The target is a putative alcohol dehydrogenase from bacteria.

Target sequence: MISTFFIPAVNIIGTGCIDEAMLAIRKYGFLKALIVTDAGLAKAGVASQVAGLLVEQGIDSVVYDGAKPNPTIANVENGLALLRERQCDFVISLGGGSPHDCAKGIALCASNGGHISDYEGVDRSAKPQLPLIAINTTAGTASEMTRFCIITDEARHVKMAIIDRNVTPLLSVNDPNMMIAMPKSLTAATGMDALTHAIEAYVSTAANPITDACALQAMALIANNLRDAFTNGANITARENMAYAQFLAGMAFNNVAADRKLTH

Starting nanobody, numbered sequentially along the chain: QGQLVESGGGLVQPGGSLRLSCADAGSNFDDYFTGWYRQAPGKERELVARIVTDDIINYADFVKGRFTISRDNAKSTLYLQMNSLKPEDTAMYYCAKQPIDGYNRFVSYWGQGTRVTVSA

Modelled complex:
């Protein structure tokens, strides 16, 4: 049995690590980010905070807050138009799964051209995506590190699964400080998503020793930390352990679901 | 494998034009950001123009429409058309490429440079 394993080139995890991420971004030599986020994070000032950190590194940015909870082809097209109009040379996704998926669609089409539906399926792209930096604010889907991109095609009434190595972010950033504001209900829902991914990966017929190790440790961390994160969202230790747990679940899930129908 | 090789520099009077070329045999430019940088004596190297995608091109503010970057992917050649040249454009001009792929972080490949001198 031959196994293939996909992970972002760089992954930065830990309390306060956003500052390390900004230093890493500076070293890439990018000039202008499109920050893809949702309206809630924009209104809460989280997008402005990230834009300010980029300014400190000499990097310009533009905020696109049009990622909806089930991002649509229109959301991708509008973000792509803004990226081209403002001449952004890289993409930052800021949020949970929906901003990450929207940003993946934008970054893929920016370099590959065509229509986002051209990439539905497995490894349909011909070129690397525009560089994508994923800054995660939830501990759940691990979309900041996966090769999956789910975009709603409203005309066909389907969620398109794009499973492509070229949507994997260049850099994933999991700073628990960015997660403490999650409400209790979102904390519970995303934590249960991470648990589901770990269990699904563990029982998969494509499971291997690497994905099993990731899945088992994810389950242990969730079992020991989800209640504490739910009860007190400011418990930074619980938030950090949940960030590791969902990342481990993502490593397991991302690498057993290559040829299968994607479940978030 | 080949190296980035610049040509087309020289001495030109203010208001004149030059066309710089950069050849890189064997490269697929679709996998790279490709651009022109310059370094005047005693100054730091600075971006002049860079192609990110066919639709996304970065120009330094000092260019102000005087220079145009282009590339021919079939010939693996990058160009810089420089018009309305000024004495402050005097510098060594380098072409560079940087992989878009994240596995080769912070690696930029540079040519040897071609000198541009703008004086009466």
């Amino acid at each position: 049995m031959i196994s293939t394993f996909f992970i972002p080139a760089v992954n930065i995890i830990g309390t306060g690590c956003i500052d390390e991420a900004m230093l890493a971004i500076r070293k890439y030599g990018f000039l202008k980010a499109l920050i893809v986020t949702d309206a809630g994070l924009a209104k809460a000032g989280v997008a402005s905070q990230v834009a300010g950190l980029l300014v400190e590194q000499g990097i310009d940015s533009v905020v696109y807050d049009g990622a909806k909870p089930n991002p649509t082809i229109a959301n991708v097209e509008n973000g792509l138009a803004l990226l081209r109009e403002r001449q952004c040379d890289f993409v930052i996704s800021l949020g949970g799964g929906s901003p990450h998926d929207c940003a993946k669609g934008i970054a893929l089409c920016a370099s590959n051209g065509g229509h986002i539906s051209d990439y539905e399926g497995v490894d349909r792209s011909a070129k690397p995506q525009l560089p994508l930096i994923a800054i995660n604010t939830t501990a759940g889907t691990a979309s900041e590190m996966t090769r999956f991109c789910i975009i709603t095609d409203e005309a066909r009434h389907v969620k398109m699964a794009i499973i492509d190595r070229n949507v994997t972010p260049l850099l994933s950033v999991n700073d628990p400080n960015m997660m403490i504001a999650m409400p209790k209900s979102l904390t519970a829902a995303t934590g249960m998503d991470a648990l589901t991914h770990a269990i699904e990966a563990y029982v998969s017929t494509a499971a291997n020793p690497i994905t099993d190790a990731c899945a088992l440790q994810a389950m242990a961390l969730i079992a020991n930390n989800l209640r504490d994160a739910f009860t007190n969202g400011a418990n930074i230790t619980a938030r950090e352990n949940m960030a590791y747990a969902q990342f481990l679940a993502g490593m397991a899930f991302n690498n057993v679901a290559a040829d299968r129908k994607l479940t978030h | 494998q080949g190296q980035l090789v610049e040509s087309g520099g020289g001495l030109v009077q203010p208001g004149g034009s030059l066309r710089l070329s950069c050849a890189d045999a064997g490269s697929n430019f679709d996998d790279y950001f490709t651009g022109w940088y310059r370094q005047a004596p005693g100054k730091e190297r600075e971006l002049v123009a860079r192609i990110v995608t066919d639709d996304i091109i970065n120009y330094a503010d000092f260019v102000k429409g005087r220079f145009t970057i282009s590339r021919d992917n079939a010939k693996s050649t990058l160009y810089l058309q420089m018009n309305s040249l000024k004495p402050e454009d005097t510098a060594m001009y380098y072409c560079a490429k940087q992989p878009i792929d994240g596995y080769n972080r912070f690696v930029s490949y540079w040519g040897q440079g071609t000198r541009v001198t703008v004086s009466a």

All structures and binding outcomes here are computed predictions, not measurements.

## Variant 1: D55W, I56Y, I57T

Three swaps in the binder's CDR2, D55W, I56Y and I57T, are predicted to destabilize the complex greatly. In the starting design, Asp55 forms a salt bridge with target Arg84, Ile56 rests against target Leu83 and Gln87, and the backbones of Asp55 and Ile57 hydrogen-bond to that glutamine. The variant cannot be placed reliably, perhaps because it loses the charge and crowds the loop with aromatic rings. The starting design remains the parent, the base for further swaps.

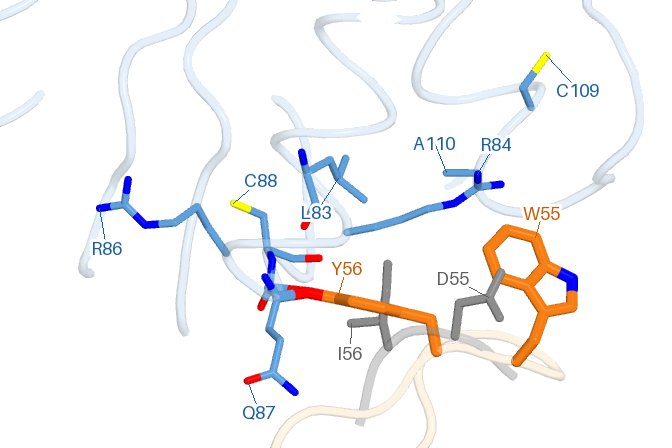
I56Y and D55W near target Leu83, Arg84 and Gln87, with old side chains gray, new ones orange and target residues blue. Throughout, dashed lines are the polar contacts of just the one model drawn; only those that persist from model to model count as bonds in the text.

## Variant 2: F106I

F106I, in CDR3, is predicted to stabilize the complex. Phe106 lies against target Lys27 and Tyr28, whereas Ile106 makes no lasting contact, so the contacts do not explain the gain. A smaller side chain may let the loop settle more easily. This variant becomes the parent.

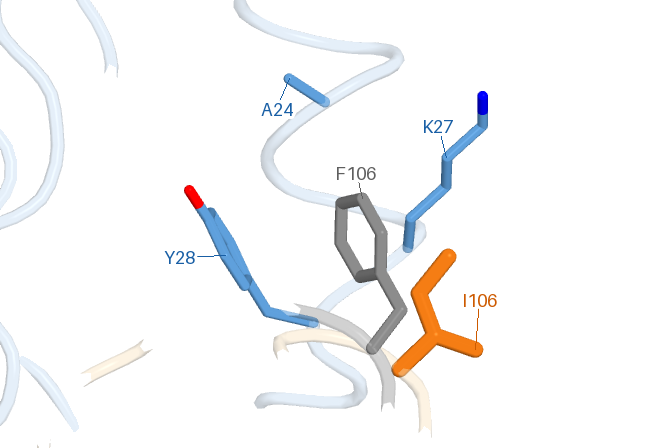
F106I beside target Ala24, Lys27 and Tyr28.

## Variant 3: V52N

The CDR2 swap V52N is predicted to destabilize the complex severely. Val52 sits against target Asp89, and with asparagine no dependable binding arrangement emerges. A polar amide is probably a poor substitute for valine's compact, branched shape here. Val52 stays.

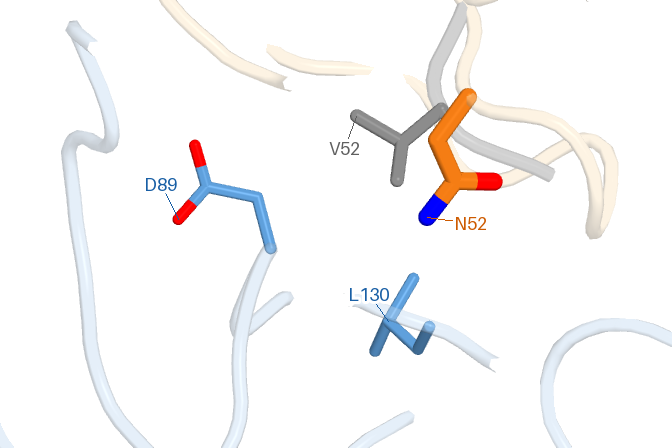
V52N, laid onto the parent's pose, near target Asp89 and Leu130.

## Variant 4: P99E

With P99E in CDR3, predicted stability is essentially unchanged. Neither residue engages the target. Elsewhere, binder Asn58 gains contact with target Asp89 and binder Asn104 hydrogen-bonds to the backbone of target Pro169, while binder Phe33 leaves target Phe30. These shifts may cancel out, and the swap is not kept.

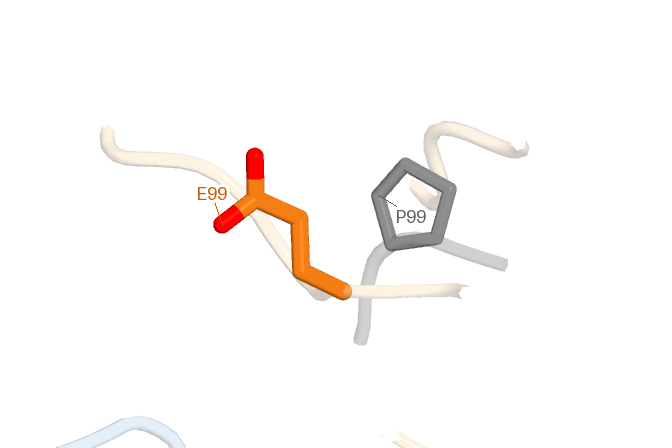
P99E, with no target residue near enough to draw.

## Variant 5: N28D, G102Y, I106L

Combining N28D in CDR1 with G102Y and I106L in CDR3 is predicted to destabilize the complex. None of the replaced residues holds the target steadily, and neither does the new Asp28. Tyr102 grazes target Ala9, Arg165 and Leu170, and Leu106 meets target Tyr28. These added contacts leave the setback unexplained, and the parent stands.

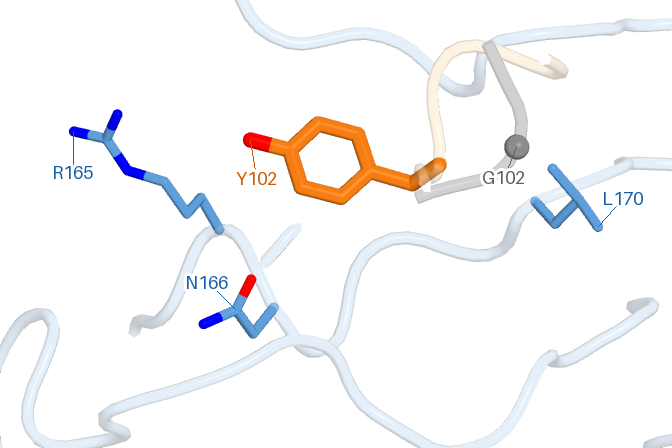
G102Y near target Arg165, Asn166 and Leu170.

## Variant 6: Y32F, G102Y, N104G

Y32F in CDR1, together with G102Y and N104G in CDR3, is predicted to stabilize the complex. Where the old residues have no firm contacts, Phe32 nestles against target Ser111, Pro128, Gln129 and Leu130, Tyr102 brushes target Ala9, and the Gly104 backbone hydrogen-bonds to target Tyr28. Binder Ile100 also gains contact with target Tyr28, Phe30 and Leu170.

Glycine allows backbone angles that other residues resist, which may help CDR3 reach this largely hydrophobic patch. No single swap can be credited, and all three carry forward.

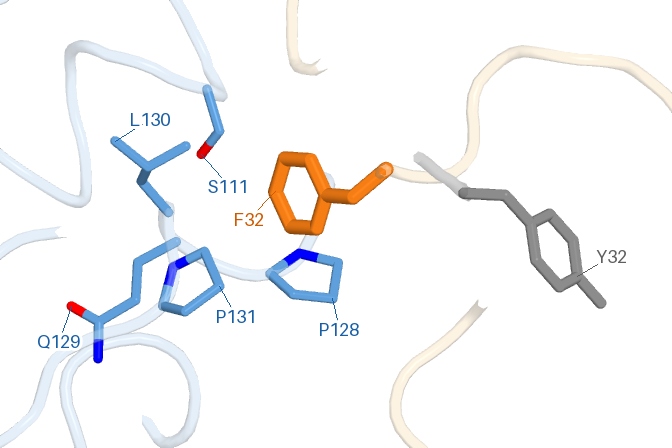
Y32F beside target Ser111, Pro128, Gln129 and Leu130.

## Variant 7: I56S, G104I

The pair I56S in CDR2 and G104I in CDR3 is predicted to destabilize the complex sharply. The parent's Ile56 contacts target Leu83 and Gln87, and its Gly104 bonds to target Tyr28, but the variant has no trustworthy placement. Serine offers little nonpolar surface and isoleucine restricts the backbone, so either could be responsible. Both are dropped.

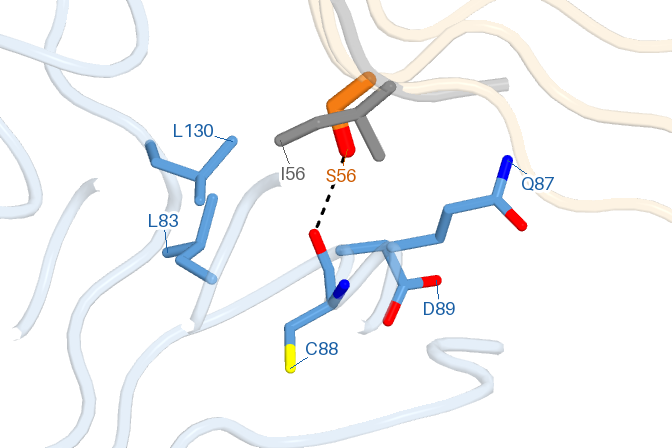
I56S among target Leu83, Gln87 and Asp89.

## Variant 8: F32R, Y102L, G104Y

Here F32R in CDR1 joins Y102L and G104Y in CDR3, and the set is predicted to destabilize the complex. Arg32 gives up phenylalanine's contacts around target Pro128, and Leu102 loses a faint touch on target Ala9. Tyr104 skims that alanine but lacks the bond to target Tyr28, while binder Ile100 leaves target Tyr28 and Leu170. Both loops appear less well seated, and the parent is retained.

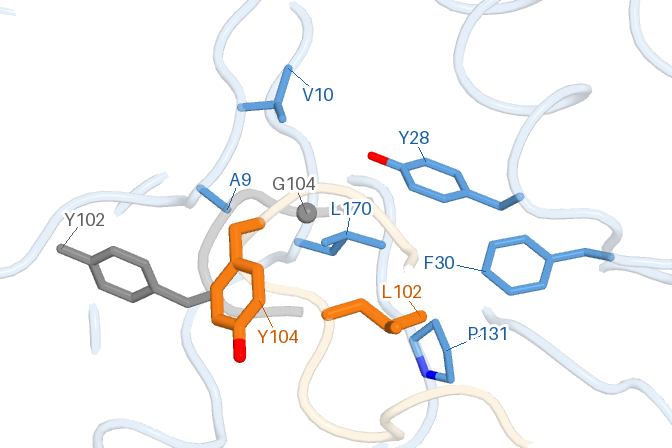
G104Y and Y102L near target Ala9, Tyr28 and Leu170.

## Variant 9: F32Y, G104Q, I106F

For F32Y in CDR1 with G104Q and I106F in CDR3, the prediction is a strongly destabilized complex. Tyr32 and Gln104 both disengage, and binder Ile100 loses target Tyr28, Phe30 and Leu170. Ile106 contacts target Tyr28 in this parent; Phe106 keeps that contact and adds target Phe30, evidently without compensating. Ile100 again loses its hold when Gly104 is replaced, suggesting that glycine helps position it. Nothing carries forward.

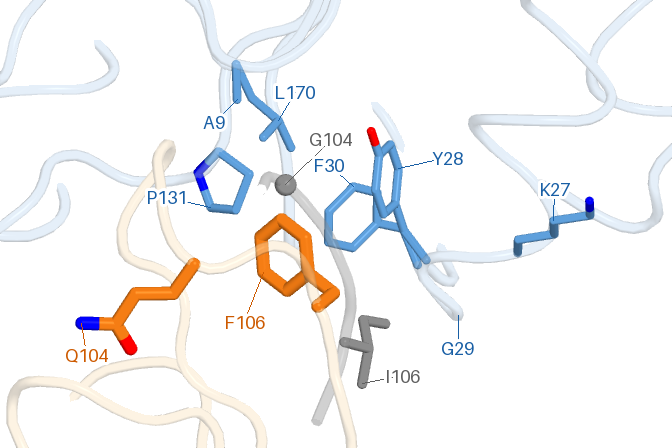
I106F and G104Q around target Tyr28, Phe30 and Leu170.

## Variant 10: F33R, V52T, D54P

F33R in CDR1, plus V52T and D54P in CDR2, is predicted to stabilize the complex. Arg33 exchanges phenylalanine's packing against target Phe30 and Pro131 for a hydrogen bond to the backbone of target Tyr28. Thr52 touches target Asp89 and Leu130 only lightly, and position 54 remains out of contact. Threonine keeps valine's branched shape, which may explain why it is tolerated where asparagine is not.

Elsewhere, binder Leu47 meets target Leu31, binder Ile56 reaches target Asp89, and binder Asn58 bonds to the backbone of target Gln87. These gains seem to outweigh binder Phe32's withdrawal from target Ser111, Pro128 and Gln129. The swaps enter the parent together, their separate effects unknown.

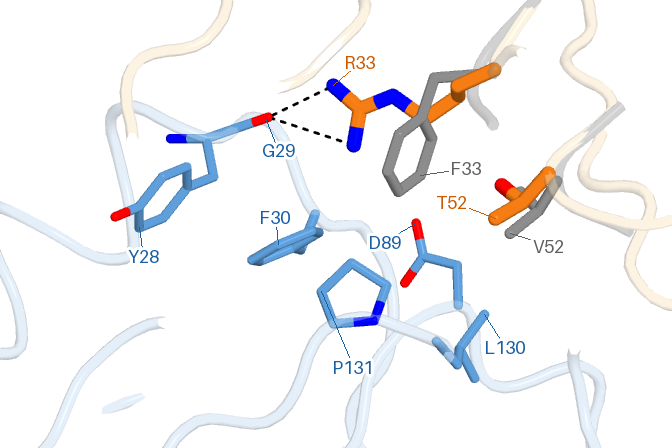
F33R and V52T with target Tyr28, Phe30, Asp89 and Pro131.

## Variant 11: R50L, T53W, Y103F

R50L and T53W in CDR2, with Y103F in CDR3, are predicted to destabilize the complex greatly. Arg50 forms a salt bridge with target Asp89, bonds to the backbone of target Gly29 and leans on target Leu31. Leucine can make neither polar interaction and merely grazes Leu31.

Trp53 presses on target Ser111 and Pro128, more firmly engaged than threonine, while position 103 stays marginal. However, binder Asp55 loses its links to target Arg84 and Gln87, and binder Ile56 trades target Leu83 for Cys88. The added bulk apparently cannot replace this polar network, so the parent stays.

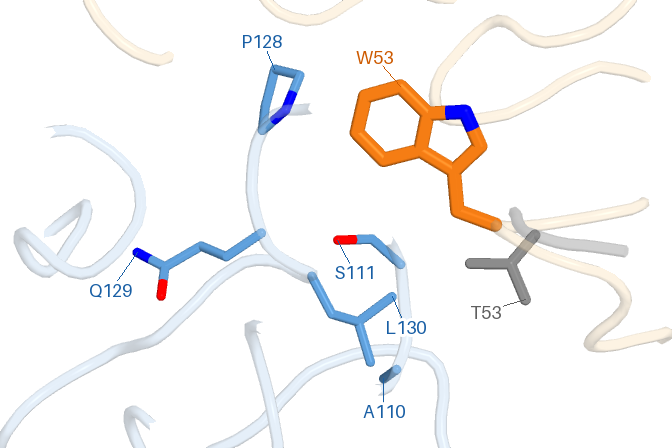
T53W near target Ser111, Pro128 and Leu130.

## Variant 12: I106L, S108D

A large destabilization is predicted when CDR3 takes I106L and S108D together. Leu106 contacts target Tyr28 just as isoleucine does, and neither serine nor aspartate at 108 engages the target. The contacts offer no explanation, though the new charge might disturb the loop. The pair is discarded.

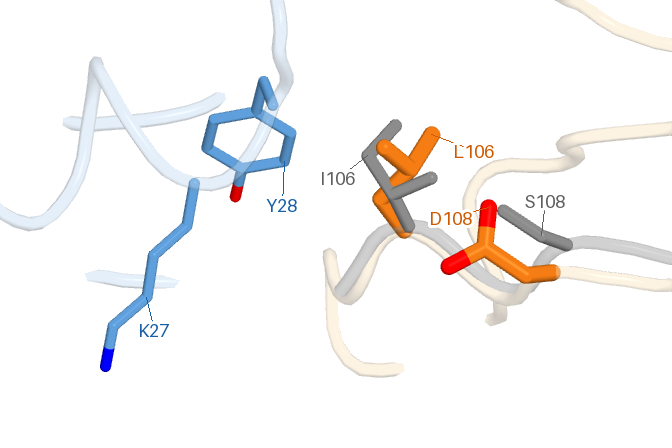
I106L and S108D with target Lys27 and Tyr28.

## Variant 13: F32Y, I106L

Pairing F32Y in CDR1 with I106L in CDR3 is predicted to stabilize the complex. Phe32 is already disengaged in this parent, as is Tyr32 afterward, and position 106 keeps its contact with target Tyr28. The gain has no visible source in the contacts. It does make S108D the likelier culprit in variant 12, although neither pair isolates a swap. Both swaps are adopted.

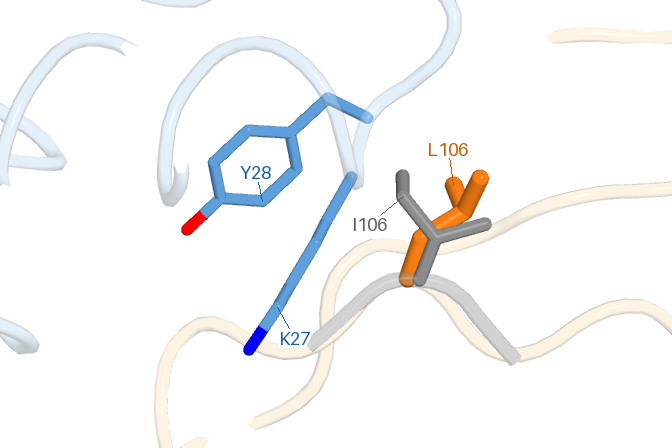
I106L beside target Lys27 and Tyr28.

## Variant 14: R33F, P54E, L106F

One swap in each CDR, R33F, P54E and L106F, is predicted to leave the complex severely destabilized. The parent holds target Tyr28 through both Arg33 and Leu106, whereas the variant cannot be docked with any certainty. The phenylalanines may disrupt that hold, and losing Pro54, which makes no steady contact, may loosen CDR2. The parent is unchanged.

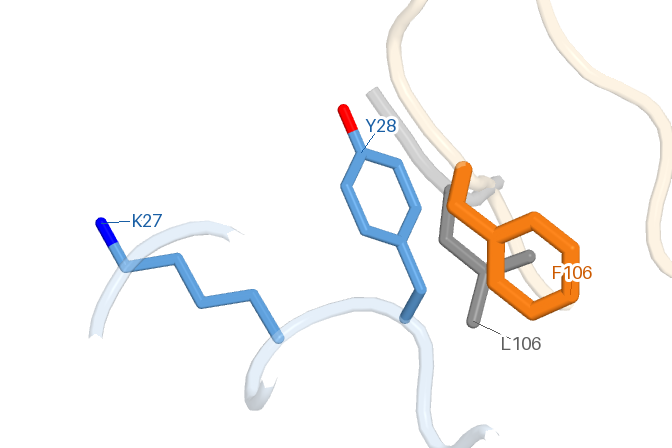
L106F, laid onto the parent's pose, near target Lys27 and Tyr28.

## Variant 15: R33M

On its own, R33M in CDR1 is predicted to destabilize the complex. Met33 rests against target Phe30, but its side chain cannot donate arginine's hydrogen bond to the backbone of target Tyr28. Binder Ile100 loses contact with that tyrosine too. This single swap suggests that the bond is worth more here than nonpolar packing, and Arg33 stays.

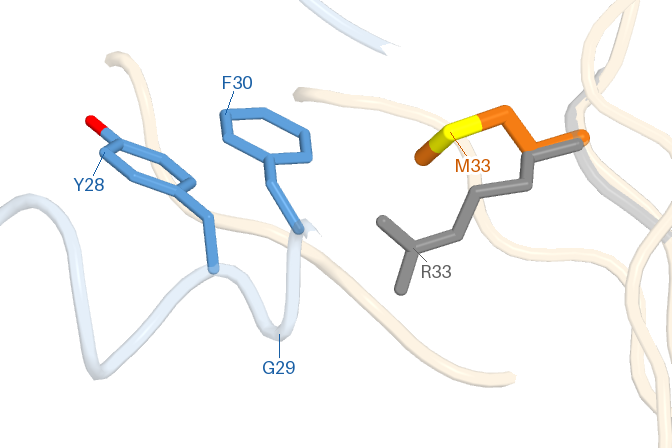
R33M near target Tyr28, Gly29 and Phe30.

## Variant 16: D31N, R33Y, S108D

D31N and R33Y in CDR1, with S108D in CDR3, are predicted to destabilize the complex strongly. Position 31 only brushes target Lys127 either way. Tyr33 lies against target Phe30 and Pro131, giving up the bond to target Tyr28. Binder Thr52 closes on target Asp89, but binder Ile56 loses target Arg84, and binder Ile100 loses target Tyr28 and Leu170. Earlier variants cast suspicion on both R33Y and S108D. None of the swaps is kept.

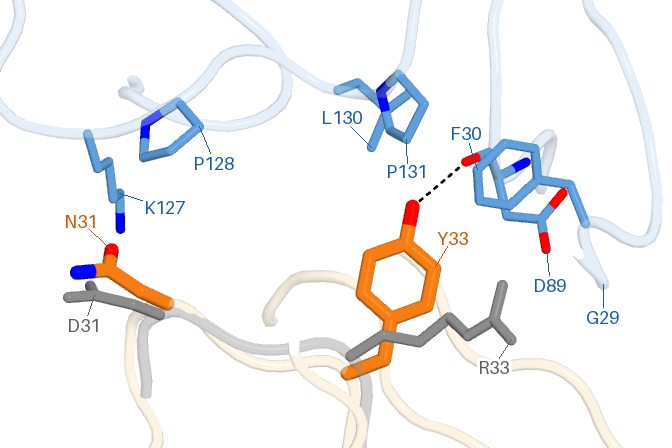
R33Y and D31N with target Phe30, Lys127 and Pro131.

## The resulting design

Variant 13 is the best overall, with a confidently modelled interface and a complex predicted to be far more stable than at the start. Its net changes are F33R, V52T, D54P, G102Y, N104G and F106L.

Final sequence: QGQLVESGGGLVQPGGSLRLSCADAGSNFDDYRTGWYRQAPGKERELVARITTPDIINYADFVKGRFTISRDNAKSTLYLQMNSLKPEDTAMYYCAKQPIDYYGRLVSYWGQGTRVTVSA

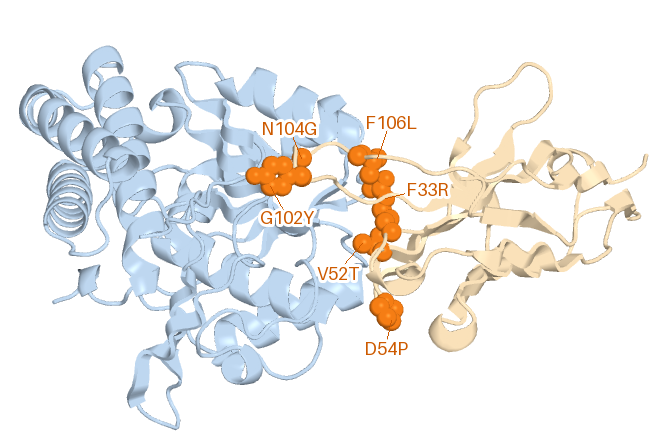
The whole final complex, with the target pale blue, the binder pale orange and side chains that differ from the start as orange spheres.

## What the predictions favor

The predictions favor a binder that holds two stretches of the target. Along target Leu83 to Asp89, they favor complementary charges, with binder Arg50 facing Asp89 and binder Asp55 facing Arg84. Binder Ile56 supplies nonpolar packing, and binder residues 55, 57 and 58 hydrogen-bond with target Gln87. A small, branched side chain suits binder position 52.

Along target Tyr28 to Leu31, they favor hydrogen bonds from binder Arg33, Arg50 and the flexible Gly104 backbone, surrounded by the binder's aliphatic Leu47, Ile100 and leucine or isoleucine at 106.

Single swaps argue against Asn52, Met33 and Phe106 in the binder. Combined swaps argue less directly against aromatics at 33, aspartate at 108, and replacing Arg50, Asp55, Ile56 or Gly104. Extra packing is not favored when it comes at the cost of the salt bridges and hydrogen bonds.